Nanobody replacements against a tautomerase cis-CaaD-like protein

The surface this nanobody covers is made mostly of two helices and their adjoining loops, where charged and polar side chains surround a few hydrophobic ones. It belongs to the target, a tautomerase cis-CaaD-like domain-containing protein from Atheliaceae. Every structure and outcome here is computed, and none comes from a measurement.

Target sequence: MPLYVLYHDADAFTTEEKKKIAKGITDAHVQATGIAPFLVKVVLHGGSDGDLYTGGEVDRKSLRLVGNVRRGRDTEHKRELLRLQFENLKAAKPDPAYNIRIHIQELEPDNVTLDGVHMPKPGSEEERRWTEAGRIVE

Starting nanobody: QVQLVESGGGLVQAGGSLRLSCAASGSISSKYSMGWYRQAPGKQRELVAAITRHGRINYADSVKGRFTLSRDNAKNTVYLQMNSLKPEDTAVYYCNVFNGGLYWGQGTQVTVSS

Folding the sequences together gives this model.
């Protein structure tokens, strides 16, 4: 269910580095929430050179992660997720000149589907069944 | 303000077992989450097993059925029982804990000889 979109400068990652950062984003979410990895979706959005700005100037060292997650997790879970994702992104771009921005957008579970199936509430028994099965269970 | 002490690493022959522990001390509440990661030389660090603050456990597919994660809340310690070890399990194993902040251990070497 979670959809992460990572906006980055056009030259930030090679193909192999993209695979690594997508796995890292997935692992961080799994540690924080315990859901099955197949439920974690990641989009890497590099755009074109000159597409990212900070303070009105072109920013060629920017990582901006938007995490679209189901509502229902408390503040401590969200802080954990933000911290784990920051550590993950910082490991990918340790250069202190890189600016890293992360925020979470919360979605009502009733407003989210995966392959046409509504997502269960976080922590519910149905979610546990999907996790145990490693797939959507109707 | 939280210190993590990892122990239980070492050299073991293939098919053998090791038990890793990650003990948290300092200012920690009874509810925390924890992840075991590993990193082999030249490889990406990867999540091996994790437990949420509510007790939900996940394993990487590569270790399911061989590794068992457990938590002793009285001791603020998480254990990783590693059975049927294979040479590809050779790595530095790191634990982390989230409890108001993110804390990492220094890592413990696990070496599985063929």
């Amino acid at each position: 269910m979670p959809l992460y979109v990572l906006y980055h400068d056009a030259d930030a990652f090679t193909t192999e580095e993209k695979k690594k950062i997508a796995k890292g984003i997935t692992d961080a979410h799994v540690q924080a929430t315990g859901i099955a990895p197949f439920l974690v979706k990641v989009v890497l959005h590099g755009g074109s050179d000159g597409d990212l700005y900070t303070g009105g100037e072109v920013d060629r060292k920017s990582l901006r992660l938007v995490g679209n997650v189901r509502r229902g997790r408390d503040t401590e879970h969200k802080r954990e997720l933000l911290r784990l994702q920051f550590e993950n992104l910082k490991a990918a771009k340790p250069d202190p000149a890189y600016n890293i921005r992360i925020h979470i957008q919360e979605l009502e579970p009733d407003n989210v589907t995966l392959d046409g199936v509504h997502m269960p509430k976080p922590g519910s028994e149905e979610e546990r069944r999907w996790t145990e099965a490693g797939r959507i269970v109707e | 303000q939280v210190q993590l002490v990892e122990s239980g690493g070492g050299l073991v022959q293939a098919g053998g077992s090791l038990r890793l522990s990650c003990a948290a001390s300092g200012s920690i509440s009874s509810k925390y989450s924890m992840g075991w990661y590993r990193q082999a030389p030249g490889k990406q660090r990867e999540l091996v097993a994790a437990i949420t603050r509510h007790g939900r456990i996940n394993y990487a597919d590569s270790v399911k059925g061989r590794f068992t994660l457990s938590r002793d809340n009285a001791k603020n310690t998480v254990y990783l029982q590693m059975n049927s070890l294979k040479p590809e399990d050779t790595a530095v194993y790191y634990c982390n804990v989230f409890n108001g902040g993110l804390y990492w251990g220094q890592g413990t070497q696990v070496t599985v000889s063929s």

Residues are numbered sequentially along each chain, not by an antibody convention. Each mutant is made from the baseline, the best design so far, and compared with it. Replacements carry forward only when a mutant is said to become the new baseline.

1. What does T52Y, in the binder's CDR2, do to predicted binding? Result: The mutant scores far below the baseline. Binder Thr52 rests against target Thr33, at the end of a helix, whereas with tyrosine the nanobody cannot be placed reliably. The aromatic ring probably needs more room than this spot offers.

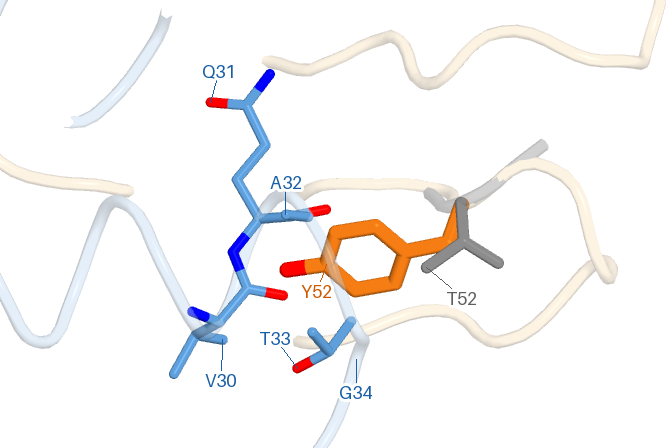
T52Y beside target Val30 to Gly34, with the old side chain gray, the new one orange and the target's residues blue. Each close-up shows one of several predicted models, with close polar atoms joined by dashes; a bond that most other predictions lack is treated as absent in the text.

2. How does G35L, in CDR1, fare? Result: It is predicted to impair binding severely. Binder Gly35 only grazes target Gln31, and the leucine mutant has no dependable bound structure. Glycine has no side chain, so its slight contact need not mean spare room, and leucine may crowd Gln31 or the binder residues around it.

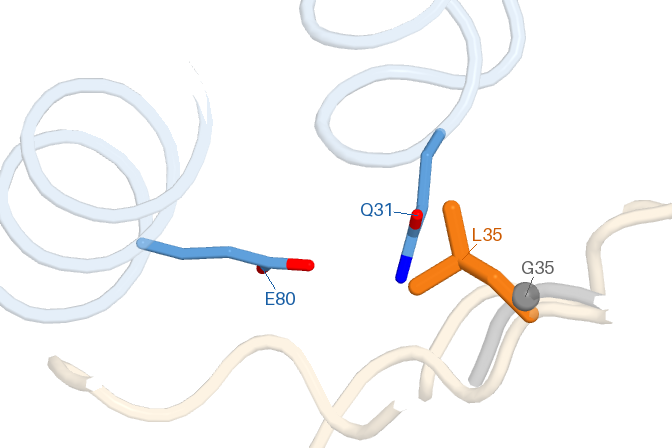
G35L with target Gln31 and Glu80.

3. What follows from R53P in CDR2? Result: The nanobody is predicted to bind much more weakly. Binder Arg53 forms a salt bridge with target Asp74 and lies against Glu76. No convincing complex emerges with proline, which cannot pair with this acidic patch and also restricts the backbone. Either effect could account for the loss.

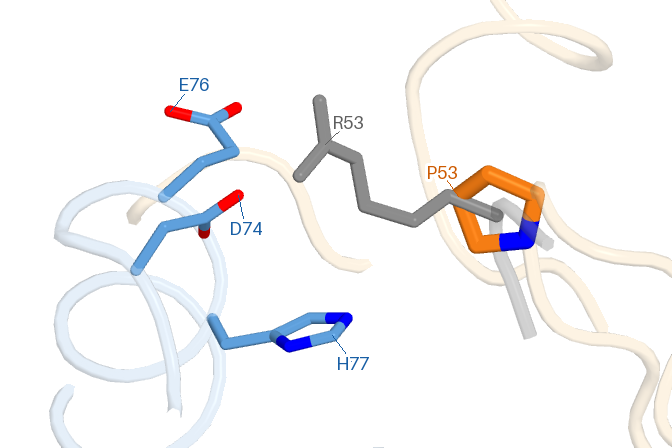
R53P with target Asp74, Glu76 and His77.

4. How does N99F, in CDR3, compare with the baseline? Result: The two score about level, and the replacement is not kept. Binder Asn99 just brushes target Glu76, and phenylalanine does the same. The position seems to lie at the edge of the interface, where a ring fits but finds little to grip.

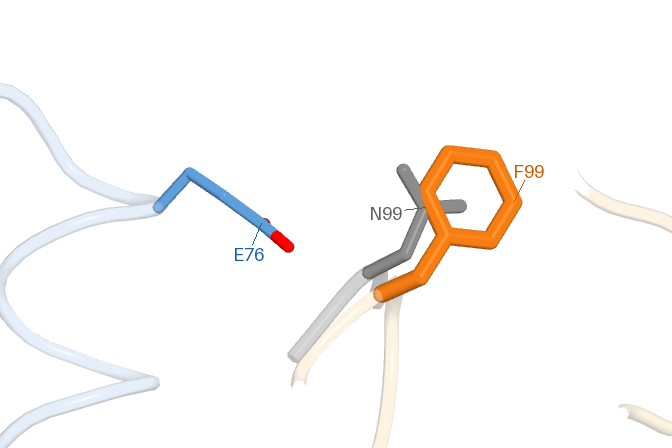
N99F with target Glu76.

5. What is the effect of R56Y in CDR2? Result: Predicted binding is greatly impaired. Binder Arg56 touches target Gly34, forms a salt bridge with Glu127 and hydrogen-bonds to Thr131, while the mutant's placement is uncertain. Tyrosine removes the charge and adds a rigid ring that may fit poorly, and this mutant alone cannot separate the two effects.

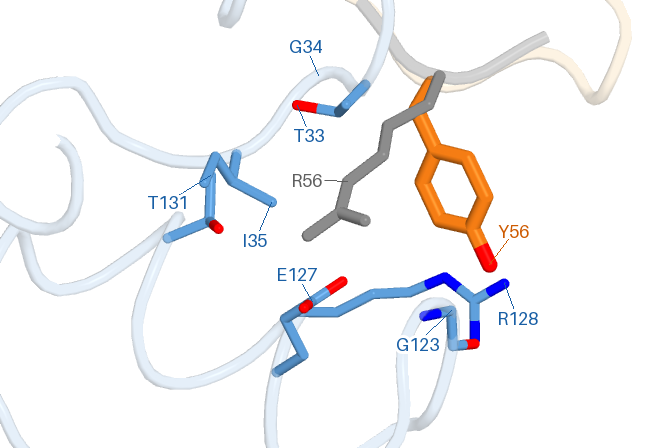
R56Y with target residues including Gly34, Glu127 and Thr131.

6. Where does G35N, in CDR1, score? Result: It scores far below the baseline. The light contact of binder Gly35 with target Gln31 gives way to a complex too uncertain to interpret. Polar asparagine and nonpolar leucine both fare badly, which suggests that the position needs glycine's small size or backbone freedom.

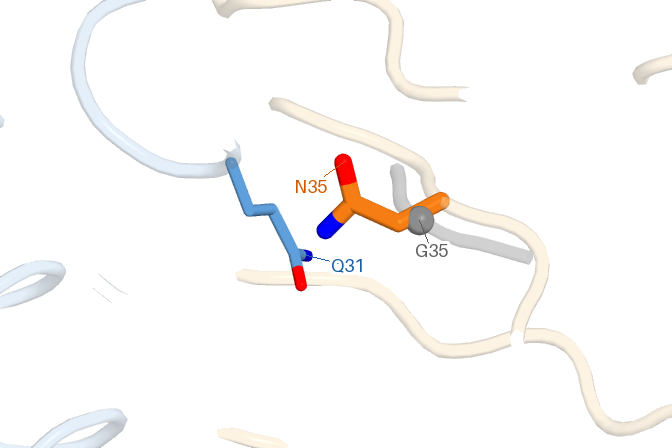
G35N with target Gln31.

7. What happens with S33R/T52N, spanning CDR1 and CDR2? Result: This mutant is predicted to bind far more weakly. In the baseline, binder Ser33 hydrogen-bonds to target Glu80, and binder Thr52 meets target Thr33. The mutant finds no clear position on the target. Arginine complements Glu80 in charge but may be too long for a gap that serine already spans, although neither replacement can be blamed individually.

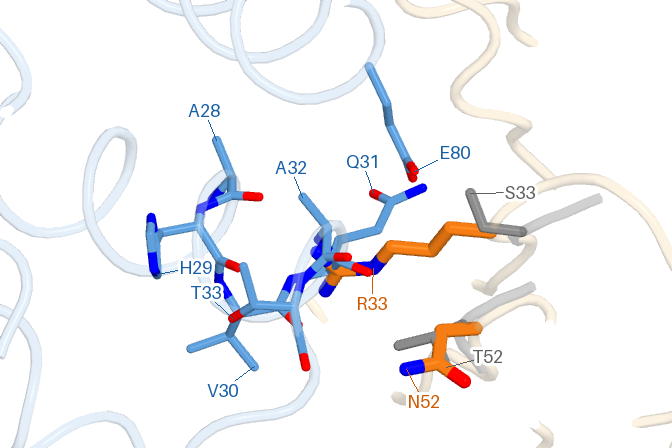
S33R/T52N with target Ala28 to Thr33 and Glu80.

8. How does H54F/N99R, in CDR2 and CDR3, turn out? Result: The pair is predicted to impair binding. Binder His54 skims target His77, whereas Phe54 lies against target Glu76. At binder position 99, a faint contact with target Glu76 becomes an equally faint one with Glu87. The nanobody as a whole sits differently, so the new ring contact may be part of a less favorable arrangement, and the share of each replacement is unknown.

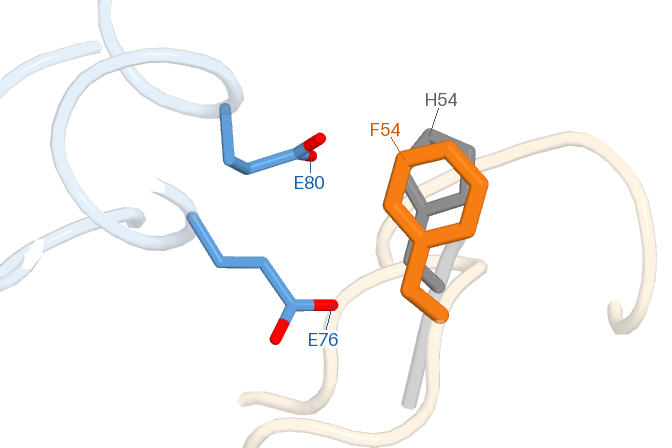
H54F with target Glu76 and Glu80.

9. What does L102S, in CDR3, bring about? Result: Much weaker binding is predicted. Binder Leu102 nestles against target Arg83, Leu84 and Glu87, while the serine mutant yields no trustworthy complex. Leucine suits a patch formed by another leucine and the carbon stems of charged side chains. Serine is probably too short and polar to cover it.

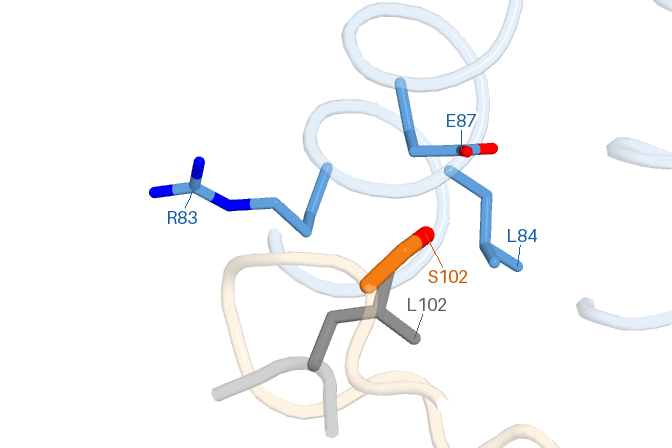
L102S with target Arg83, Leu84 and Glu87.

10. How does T52S, in CDR2, fare? Result: It scores above the baseline and becomes the new baseline. Binder Ser52 still rests against target Thr33, keeping threonine's hydroxyl without its methyl group. Elsewhere, binder Ser33 gains a hydrogen bond to target Gln31, while binder Leu47 and Asn58 lose their packing against target Gln31 and Gly34, respectively. Removing the methyl may let the nanobody settle into a better hydrogen-bonding position.

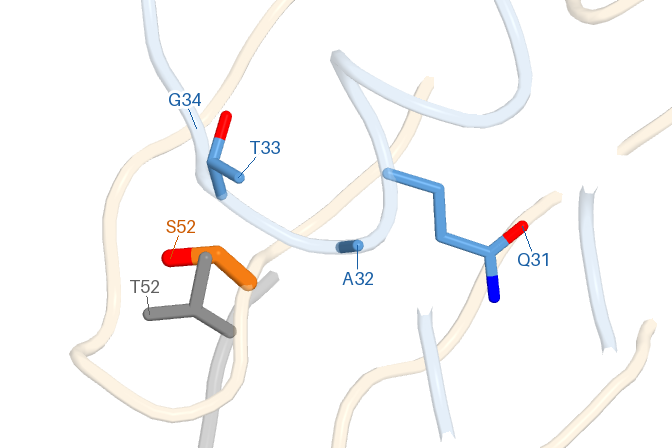
T52S with target Gln31, Ala32, Thr33 and Gly34.

11. What comes of S52E at the same position? Result: The replacement is predicted to impair binding greatly. Binder Ser52 fits against target Thr33, but with glutamate no reliable arrangement appears. A longer, charged side chain is probably hard to bury here. Taken with tyrosine and threonine, this points to a tight space that favors a small residue.

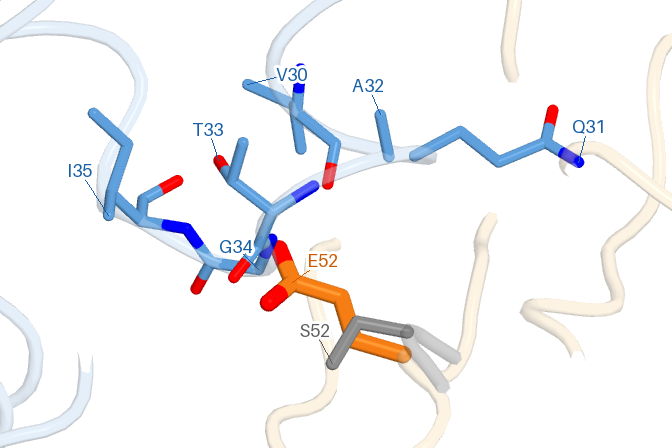
S52E with target Val30 to Ile35.

12. How does F98M, in CDR3, affect the design? Result: The mutant scores far below the baseline. Binder Phe98 lies across target Arg79, Glu80 and Arg83, and the methionine version cannot be positioned with confidence. Both side chains are hydrophobic, so the broad, rigid face of the ring is probably what suits the stems of these helix residues.

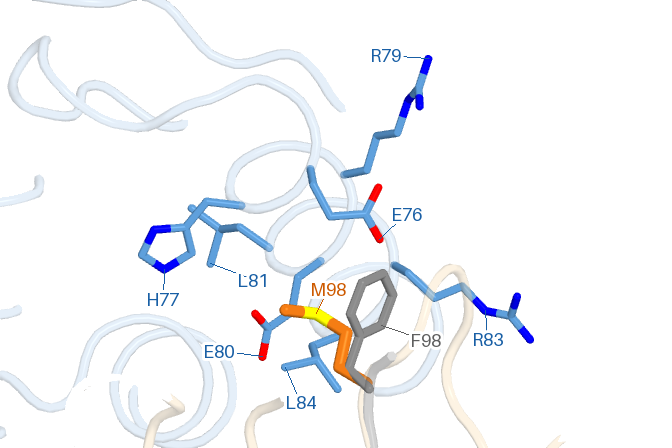
F98M with target residues including Arg79, Glu80 and Arg83.

13. What is the outcome of S33K/R56Y, in CDR1 and CDR2? Result: The nanobody is predicted to bind much more weakly. In this baseline, binder Ser33 hydrogen-bonds to target Gln31 and Glu80, while binder Arg56 touches target Gly34 and bonds to the backbone of Gly123 and Ser124. The mutant's contacts are too uncertain to read. Lysine may disrupt the short serine bonds, but R56Y was already very damaging alone, so the cost of S33K is unresolved.

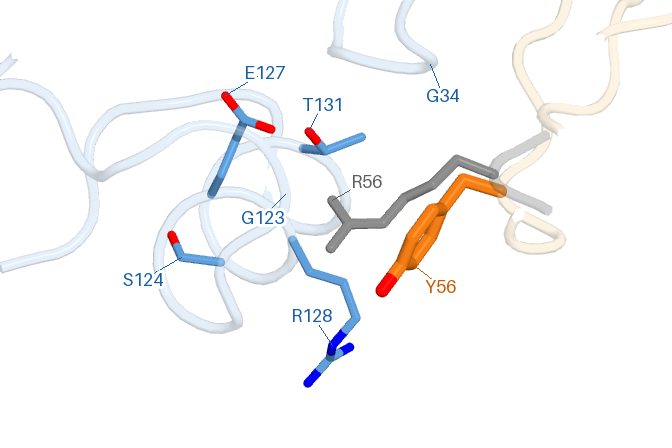
R56Y with target residues including Gly34, Gly123 and Ser124.

14. Where does S52N/N99E, in CDR2 and CDR3, stand? Result: It scores far below the baseline. Binder Ser52 contacts target Thr33, and binder Asn99 scarcely reaches target Glu76, but the mutant has no well-defined binding mode. Asparagine may crowd position 52, and Glu76 may repel the new glutamate. The tolerance of position 99 for phenylalanine says little about a negative charge, so either replacement could contribute.

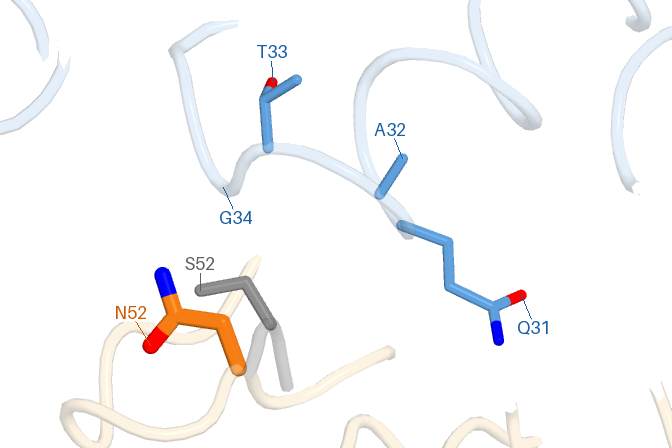
S52N with target Gln31 to Gly34.

15. What does I51N/G100I, in CDR2 and CDR3, do? Result: Together the replacements are predicted to impair binding severely. Binder Ile51 has only marginal contact with target Gln31, and the backbone of binder Gly100 hydrogen-bonds to target Glu76. No credible complex is found for the mutant. Asparagine might loosen the nanobody's own hydrophobic packing, or branched isoleucine might distort the loop that supplies the backbone bond.

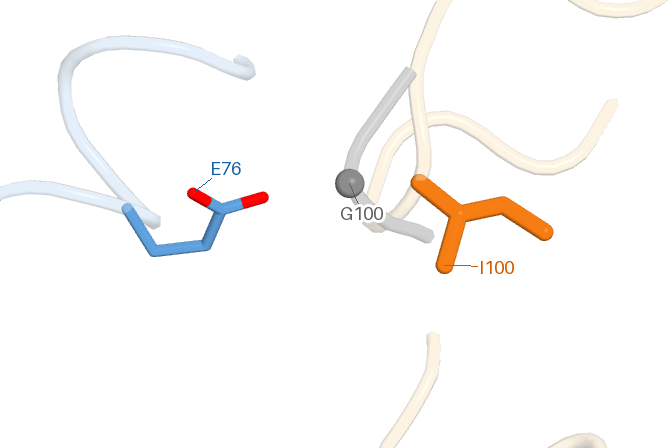
G100I with target Glu76.

16. How does R56G/G101D, in CDR2 and CDR3, compare? Result: The mutant is predicted to bind more tightly and becomes the new baseline. Binder Gly101 has no consistent target contact, whereas Asp101 forms a salt bridge with target Arg83. Binder Gly56 gives up the arginine's bonds to the backbone of target Gly123 and Ser124 and only grazes Gly34. Elsewhere, binder Arg45 gains a salt bridge with target Glu87, binder Asn58 gains a hydrogen bond to the backbone of target Ile35, and binder Leu47 loses its packing against target Val30. The new charge pairs plausibly help, though neither replacement is tested alone. Arginine is dispensable at position 56 in this setting, which suggests that tyrosine's trouble there lies at least partly in its ring.

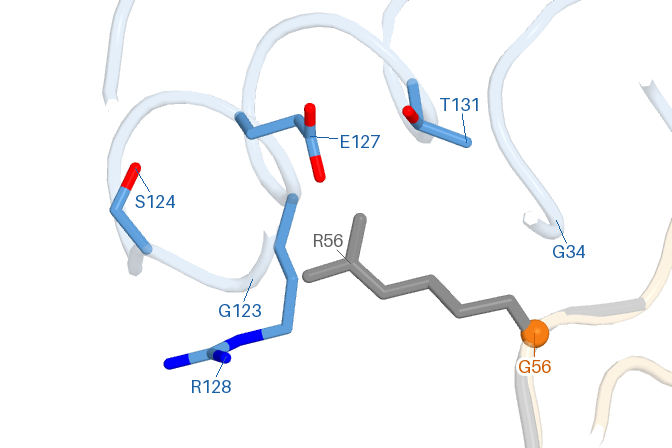
R56G with target residues including Gly34, Gly123 and Ser124.

The best design overall carries T52S/R56G/G101D. It scores far above the starting nanobody, and its interface is predicted with moderate confidence.

Final nanobody: QVQLVESGGGLVQAGGSLRLSCAASGSISSKYSMGWYRQAPGKQRELVAAISRHGGINYADSVKGRFTLSRDNAKNTVYLQMNSLKPEDTAVYYCNVFNGDLYWGQGTQVTVSS

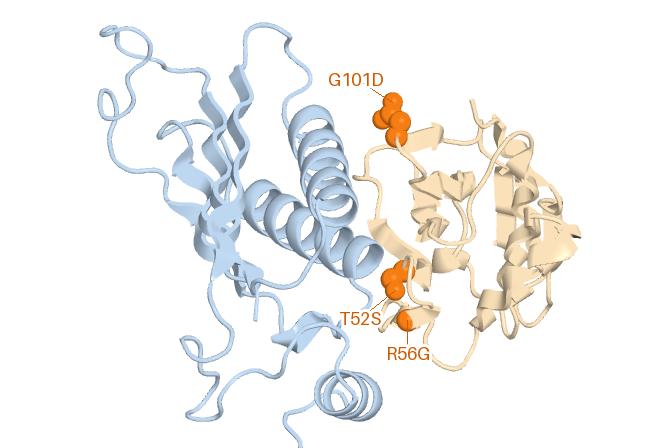
The whole final complex, with the target pale blue, the binder pale orange and the side chains changed by T52S/R56G/G101D as orange spheres.

On the target helix bearing Glu80, Arg83, Leu84 and Glu87, the predictions favor a binder with an aromatic ring at position 98 and a hydrophobic side chain such as leucine at 102. Complementary charges surround this packing in the best design: binder Arg53 pairs with target Asp74, binder Asp101 with target Arg83, and binder Arg45 with target Glu87, which also accepts a hydrogen bond from binder Trp104.

Around target Gln31 and Thr33, the predictions favor small binder residues, with glycine at 35 and serine at 52. The best design also keeps Ser33, which links target Gln31 and Glu80, and has Gly56, supported only in combination with Asp101. Binder Tyr37 and Asn96 hydrogen-bond to target Gln31, and binder Gln44, Leu47 and Asn58 add bonds along that helix and the following loop, though no mutant tests these positions.

The predictions argue against enlarging binder positions 35 or 52, and against proline at 53, tyrosine at 56, methionine at 98 or serine at 102. Long basic residues at 33, asparagine at 51, phenylalanine at 54, charges at 99 and isoleucine at 100 are suspect only from paired replacements. Overall, the modelled surface favors small side chains where the chains come closest, hydrophobic cover across the charged helix and matching charges at its edges.